How does a binder cover a surface that mixes greasy rings with polar and charged groups? This site on a gammaproteobacterial cytochrome c sets tryptophans among histidines, arginines and a glutamate. Burying the tryptophans is favorable, but each polar group buried with them needs a partner to replace its water.

Target sequence: MGQPTASGGTRVVRLFSDPEMIARGARVYRENCARCHGERGEGAPNWRQRGPDGKWPPPPLNGTGHTWHHPLAALRMTIRKGTLAIGGSMPPWKDKLSDEDIDAVIAWFQSQWPDEVYQAWEGIEARARRRASGG

Starting nanobody: DVQLVESGGGLVQPGGSLRLSCVASGFIFSDYEIGWVRQAPGKGLEWVSEIFSSRLIHYADSVKGRFAISRDNAKNTLYLQMNRLKPEDTAVYYCARGEIDRGYIEYAGQGTQVTVSS

A model of the two together, with the target as the first chain:
């Protein structure tokens, strides 16, 4: 008998835990995002400071920056719209990546997060979902 | 209201140590990354350190290896242990919440003065 894919036993799995989705996200990330955000989501070397052009460099996506502070809807919207209008350096992706590709990329970079970072994000996401359903 | 109240500053000789505390209220402390920024006389704010958990701690290069940040979520308290202090560490130290490593300060306390002088 096979074990569940997550090392056996009962575990709380992450929202985006499908290995095929994560693998798709890795490919989309490598082709579109890694040039700016680094091969492993580490961000630009100087990401904490605005560049000489006054824009924020690409931040880490690997859990060492501030990405985990934002619920899923905000992560999706940020990728779709980019950040140029708000002083960042990311172009919009809504016309180049499908919604499925965007979710796959999120799945992949969340898979890089330490468990404690993901758990903090889950709390933020749960509160955001409650506000949306109650209001 | 969100409140952050720092304490523990003082006068110390070079090479000495101090421990700063910051008591938080008005928000769920354990849900937030929090840390320290400082302002030396006549200068802008400089990020020092931030913590979410014991496994998620970051330091500015200028303090790495000398300062240790920690938190006690049961007491809503943030700490900064400052060792091997140098005159250039002289500043008002603020406990702060936000993306403080990038200078976005959502909330900060009144500050506590640290003076390192022989």
């Amino acid at each position: 008998m096979g074990q569940p894919t997550a090392s056996g036993g009962t575990r709380v799995v992450r929202l985006f835990s499908d290995p095929e989705m994560i693998a798709r996200g890795a490919r989309v990330y490598r082709e579109n995002c890694a040039r700016c955000h680094g091969e492993r989501g580490e961000g630009a070397p100087n990401w904490r400071q605005r560049g000489p052009d006054g824009k924020w460099p690409p931040p880490p996506l690997n859990g060492t920056g501030h990405t985990w502070h934002h619920p899923l809807a905000a992560l999706r919207m940020t990728i779709r719209k980019g950040t140029l209008a708000i002083g960042g350096s990311m172009p919009p992706w809504k016309d180049k990546l499908s919604d499925e590709d965007i979710d796959a990329v999120i799945a992949w970079f969340q898979s890089q997060w330490p468990d404690e970072v993901y758990q903090a994000w889950e709390g933020i996401e749960a509160r955001a979902r409650r506000r949306a359903s109650g209001g | 209201d969100v409140q952050l109240v720092e304490s523990g500053g003082g006068l110390v000789q070079p090479g000495g140590s101090l421990r700063l505390s910051c008591v938080a209220s008005g928000f769920i402390f354990s849900d937030y990354e929090i840390g320290w920024v400082r302002q030396a006389p006549g200068k802008g704010l400089e990020w020092v350190s931030e913590i979410f958990s014991s496994r998620l701690i970051h330091y500015a290069d200028s303090v790495k290896g000398r300062f240790a940040i920690s938190r006690d979520n049961a007491k809503n308290t943030l700490y900064l242990q400052m060792n091997r202090l140098k005159p250039e560490d002289t500043a008002v130290y603020y406990c702060a919440r936000g993306e403080i490593d990038r200078g976005y300060i959502e909330y900060a306390g009144q500050g506590t003065q640290v003076t390192v002088s022989s």

All structures and binding outcomes here are predicted by computation, not measured in a laboratory. Numbering is sequential along each chain, not an antibody scheme.

Initially, binder F52 lies against target W68 and A120, binder E33 against target W68, and binder L56 against target V117. Binder D31 and D101 form salt bridges with target R127 and R48, respectively. Each round swaps binder residues in the reference, the best design so far, which is replaced only when a variant ranks higher.

## Round 1

With F52->K and L56->M, the design ranks far lower than the start. It has no reliable pose, so new contacts are unknown. Lysine would put charge where a ring covered target W68 and A120, a plausible penalty, though methionine may contribute.

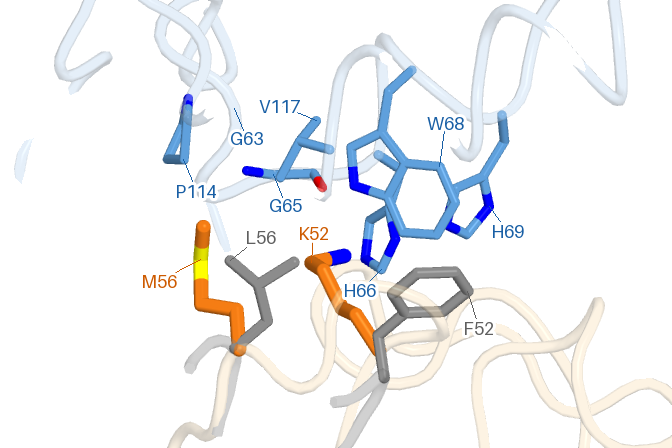
F52->K and L56->M overlaid on the earlier pose near target W68 and V117, with old side chains gray, new ones orange and target residues blue. In every panel, a dashed line is a polar contact in that particular model; a bond that most other predictions lack is treated as absent in the text.

## Round 2

Pairing F52->Q with R102->I also ranks far lower, and the binder cannot be placed confidently. Glutamine probably substitutes poorly for a ring beside target W68, but the arginine that rested on target W56 is gone too.

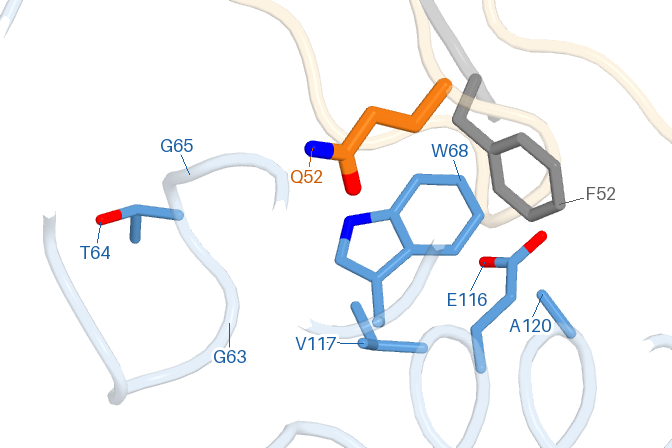
F52->Q overlaid on the earlier pose near target W68 and A120.

## Round 3

G98->S ranks higher and becomes the reference. Glycine had no steady contact, and serine only grazes target H66 and H69. Elsewhere, binder E50 gains a hydrogen bond to target H66, and binder E99 trades packing on that histidine for packing and hydrogen bonding with target H69. Binder D101 loses its salt bridge to target R48. Serine may act indirectly, restricting the loop so that the glutamates meet the histidines.

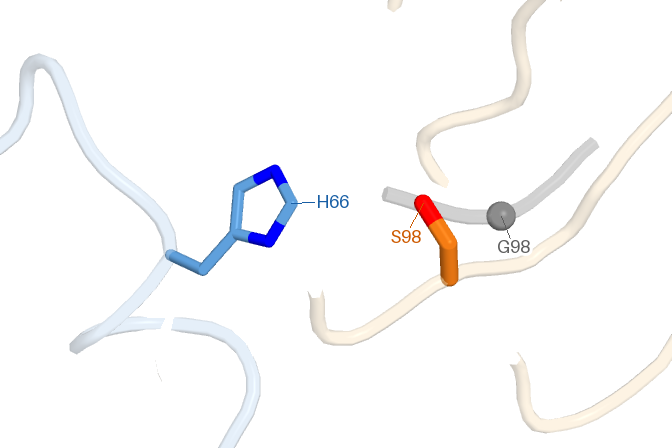
G98->S beside target H66.

## Round 4

S98->F and G103->V together rank lower. Both enlarge light contacts: phenylalanine presses on target H66, valine on target W56. However, the pose shifts and binder E99 loses its hydrogen bond to target H69. The added bulk seems to cost more in polar contacts than it earns in packing.

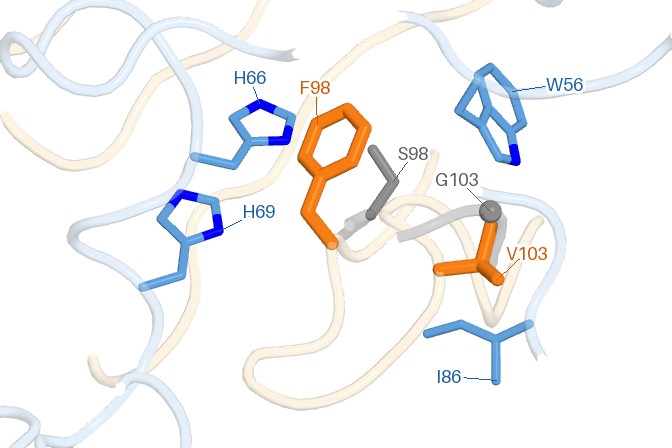
S98->F and G103->V among target W56, H66 and H69.

## Round 5

The swaps F52->W and S53->K rank far lower, leaving no dependable pose. Tryptophan may be too large beside target W68 and A120. Alternatively, replacing the serine that hydrogen bonds to target E116 may be costly, despite lysine's complementary charge.

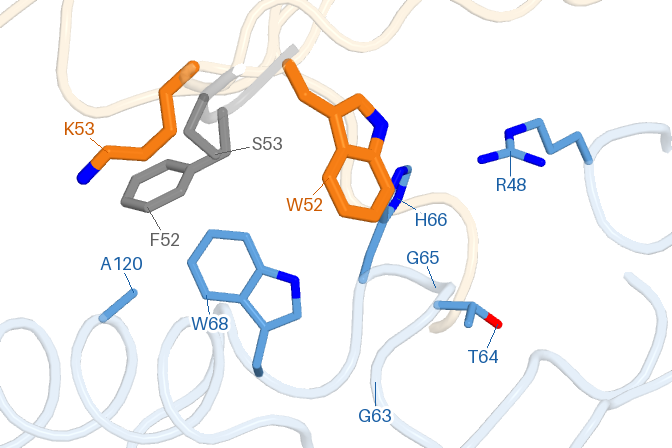
F52->W and S53->K near target W68 and A120.

## Round 6

On its own, E99->M ranks far lower. Glutamate packed against and hydrogen bonded to target H69 and H70, whereas methionine merely brushes H70. Neighboring loop residues lose contacts as well. These histidines apparently favor a good hydrogen bond acceptor over a greasy chain of similar length.

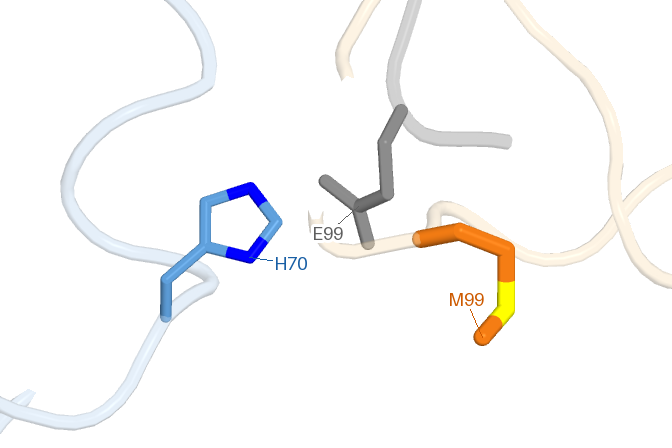
E99->M near target H70, with the old binder overlaid on the new pose.

## Round 7

R102->Q ranks about level with the reference and is not kept. Glutamine preserves the hydrogen bond to target H70 but gives up arginine's packing there and its contacts with target T78. Those extras, and the positive charge, appear dispensable.

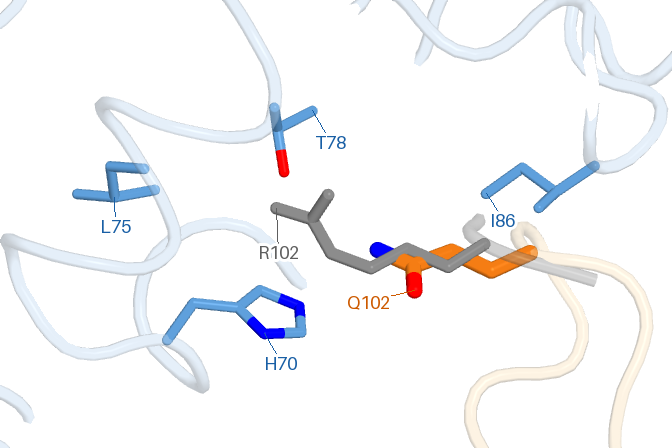
R102->Q near target H70 and T78.

## Round 8

Combining E33->P with R102->F gives a design that ranks far lower and lacks a trustworthy pose. Binder E33 had hydrogen bonded to target H69, and binder R102 to target H70 and T78. Neither new side chain can do this, and proline may also distort the backbone.

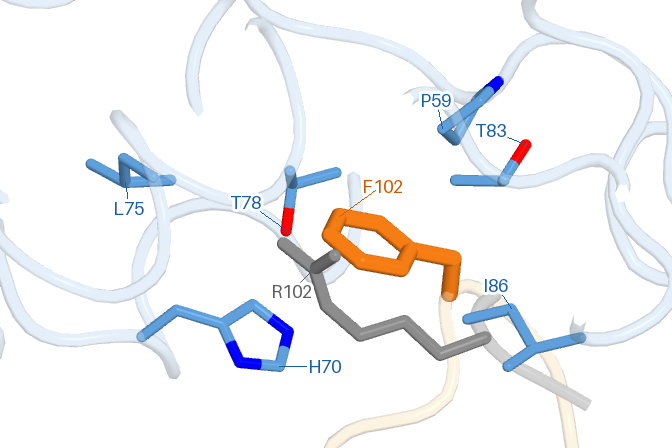
R102->F among target H70, L75 and T78.

## Round 9

S98->F returns alongside E99->T, and the pair ranks far lower. No convincing pose emerges. Threonine is probably too short to reproduce glutamate's bonds to target H69 and H70, while phenylalanine may crowd the loop.

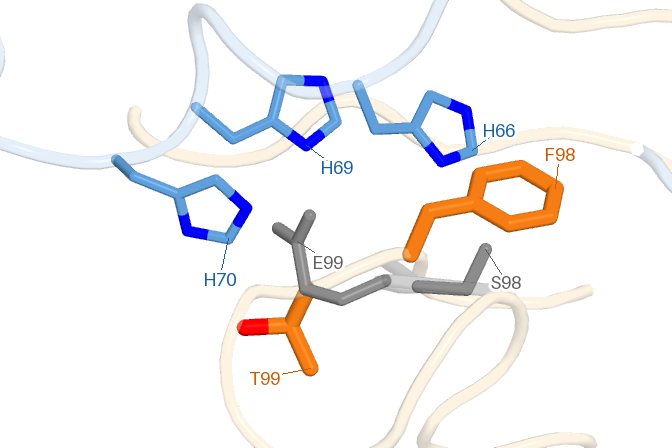
S98->F and E99->T near target H66, H69 and H70.

## Round 10

After Y32->F and R55->M, the ranking is essentially unchanged, so the reference stays. Binder position 32 loses a faint contact with target R127, while methionine settles against target E116, which arginine only skimmed. Gains and losses elsewhere may simply cancel.

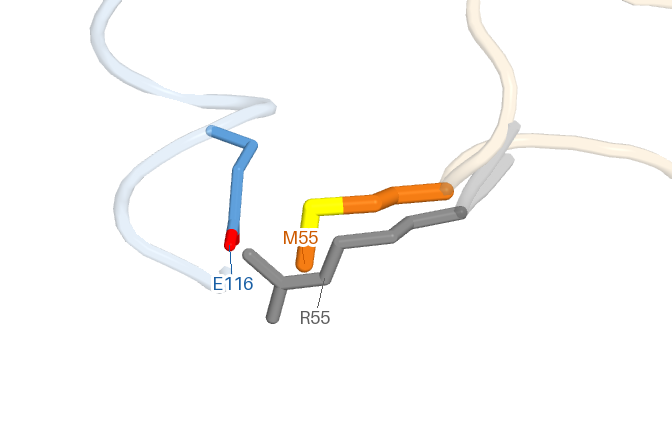
R55->M beside target E116.

## Round 11

The variant carrying F52->Y and H58->R ranks higher, and both swaps go forward. Tyrosine retains the ring's packing on target W68 and A120. Arginine hydrogen bonds to the backbone of target T64, a residue histidine hardly reached, although it approaches the like charge of target R48. Binder D31 also gains a salt bridge to target R131. Preserved packing plus new polar contacts could explain the gain, but neither swap is tested alone.

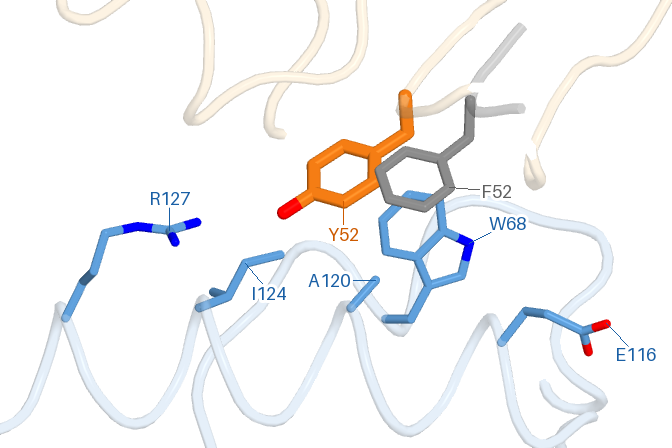
F52->Y among target W68, A120 and I124.

## Round 12

E33->Y with R102->F ranks far lower than the new reference, and its pose is uncertain. Tyrosine may not fit where glutamate met target W68 and H69. The second swap replaces an arginine now lying against target W56 and I86, so the cause stays ambiguous.

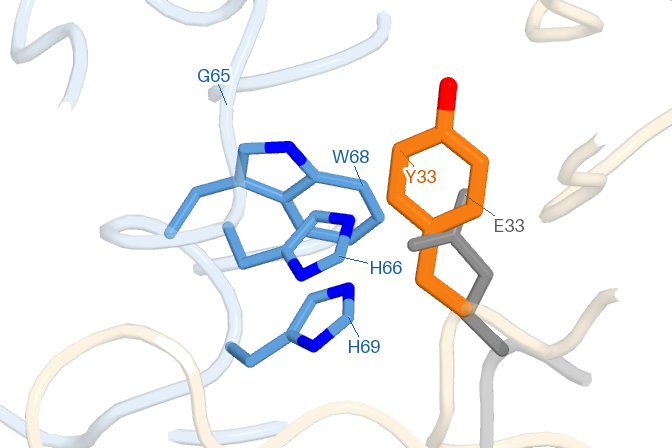
E33->Y near target W68 and H69.

## Round 13

Swapping E50->G and S98->M ranks far lower. Glycine forfeits the salt bridge to target R48 and the hydrogen bond to target H66. Methionine makes a backbone hydrogen bond with target H69, and the pose shifts. Losing a well-paired acid is a likely cost, possibly compounded by bulk at binder position 98.

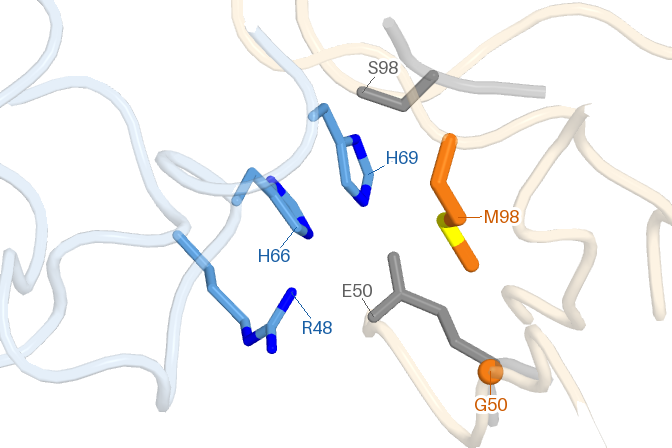
E50->G and S98->M near target R48, H66 and H69.

## Round 14

The single swap E33->Q ranks far lower. Glutamine keeps the packing and hydrogen bond with target H69 and adds a bond to target H66, though it no longer lies against target W68. These contacts hardly explain so large a drop. Since the two side chains are nearly the same shape, the negative charge itself may matter.

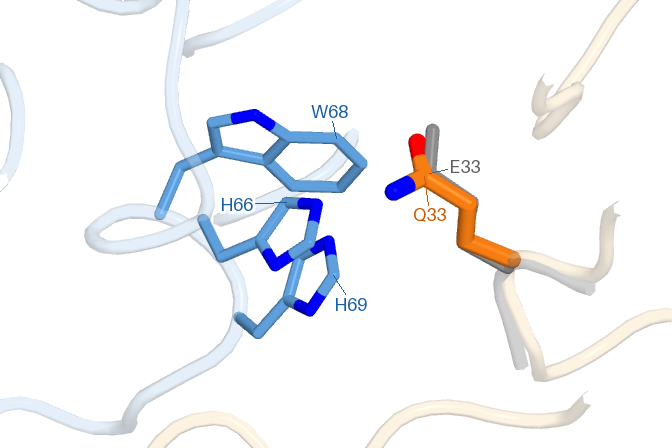
E33->Q among target H66, W68 and H69.

## Round 15

With Y52->V and Y104->G, the design ranks far lower and finds no credible pose. Valine is hydrophobic but probably too small to cover target W68 and A120. Binder Y104 only grazed target R48, yet glycine there could loosen the loop.

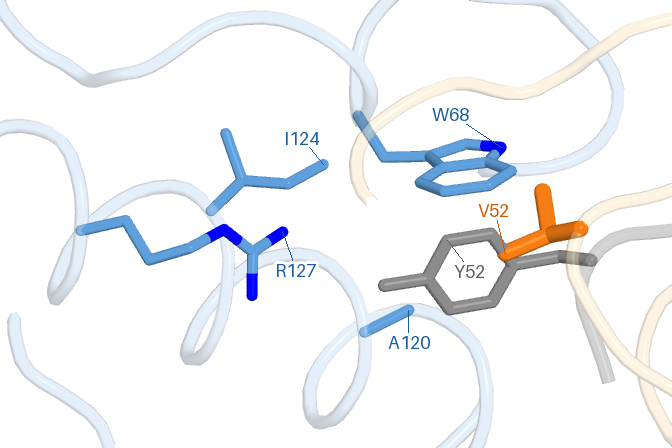
Y52->V near target W68 and A120.

## Round 16

L56->I and I100->D together rank higher and enter the reference. Isoleucine keeps leucine's contacts with target E116 and V117 and also reaches target W68. At binder position 100, aspartate still lies against target H70 and adds a backbone hydrogen bond with target H66. Binder R58 now bonds to the backbone of target G63 and clears target R48, while binder D31 loses target R131. Fuller packing and reduced repulsion may both help.

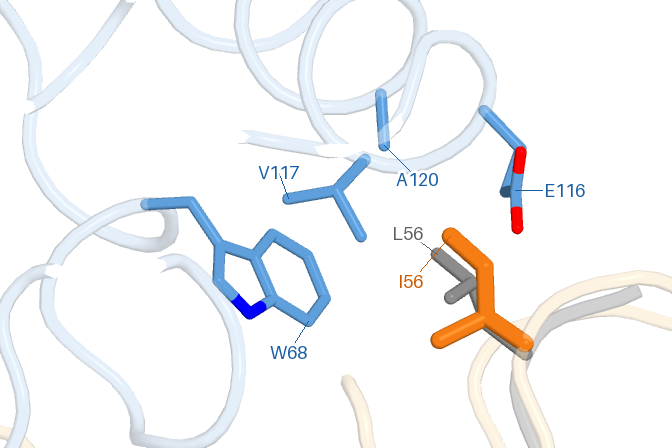
L56->I among target W68, E116 and V117.

## Round 17

R58->H and S98->G restore two starting residues, and the result ranks lower. Neither holds a steady contact: the bond to the backbone of target G63 disappears, as does serine's light touch on target H66 and H69. This agrees with the earlier gains without separating the two swaps.

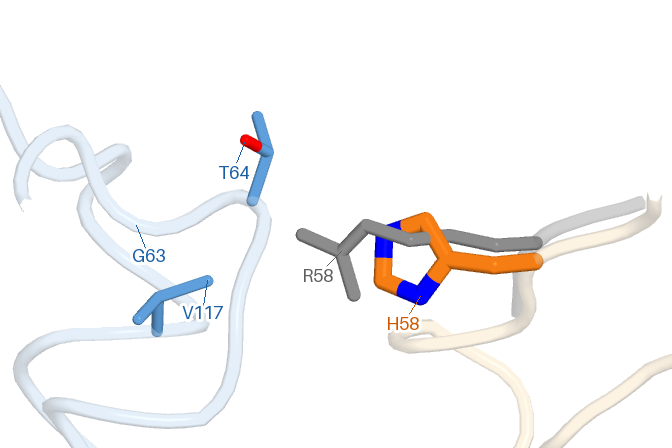
R58->H near target G63 and T64.

## What this target wants

The best design comes from round 16 and ranks far higher than the start, with a confidently predicted interface. It carries F52->Y, L56->I, H58->R, G98->S and I100->D.

Final sequence: DVQLVESGGGLVQPGGSLRLSCVASGFIFSDYEIGWVRQAPGKGLEWVSEIYSSRIIRYADSVKGRFAISRDNAKNTLYLQMNRLKPEDTAVYYCARSEDDRGYIEYAGQGTQVTVSS

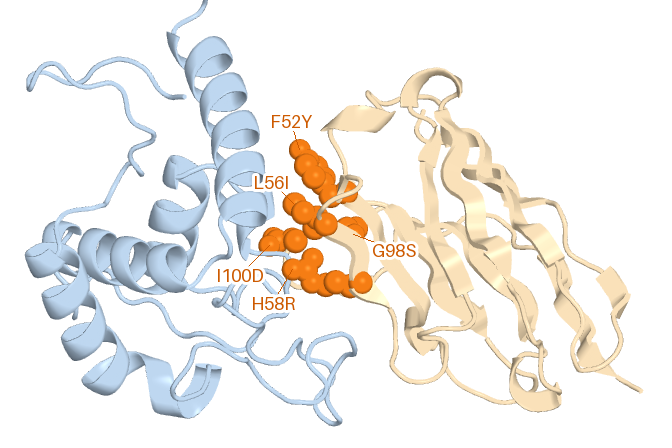
The final complex, with the target pale blue, the binder pale orange and side chains that differ from the start as orange spheres.

The predictions favor a hydrophobic patch flanked by acids. On the binder, a tyrosine or phenylalanine at 52 and an aliphatic residue such as isoleucine at 56 cover target W68, V117 and A120. Binder glutamates at 33, 50 and 99 face the target's histidines, with single swaps supporting 33 and 99 most directly. Binder E50 and D31 pair with target R48 and R127, respectively.

Around this core, the predictions favor a small serine at binder position 98, an arginine at 58 that reaches the target backbone, and aspartate at 100, the latter two tested only in combination with other swaps. Binder positions 32, 55 and 102 tolerate some change. The swaps to avoid are those that remove the glutamates and, on the less certain evidence of paired changes, those that put bulk at 98 or a nonaromatic or oversized residue at 52.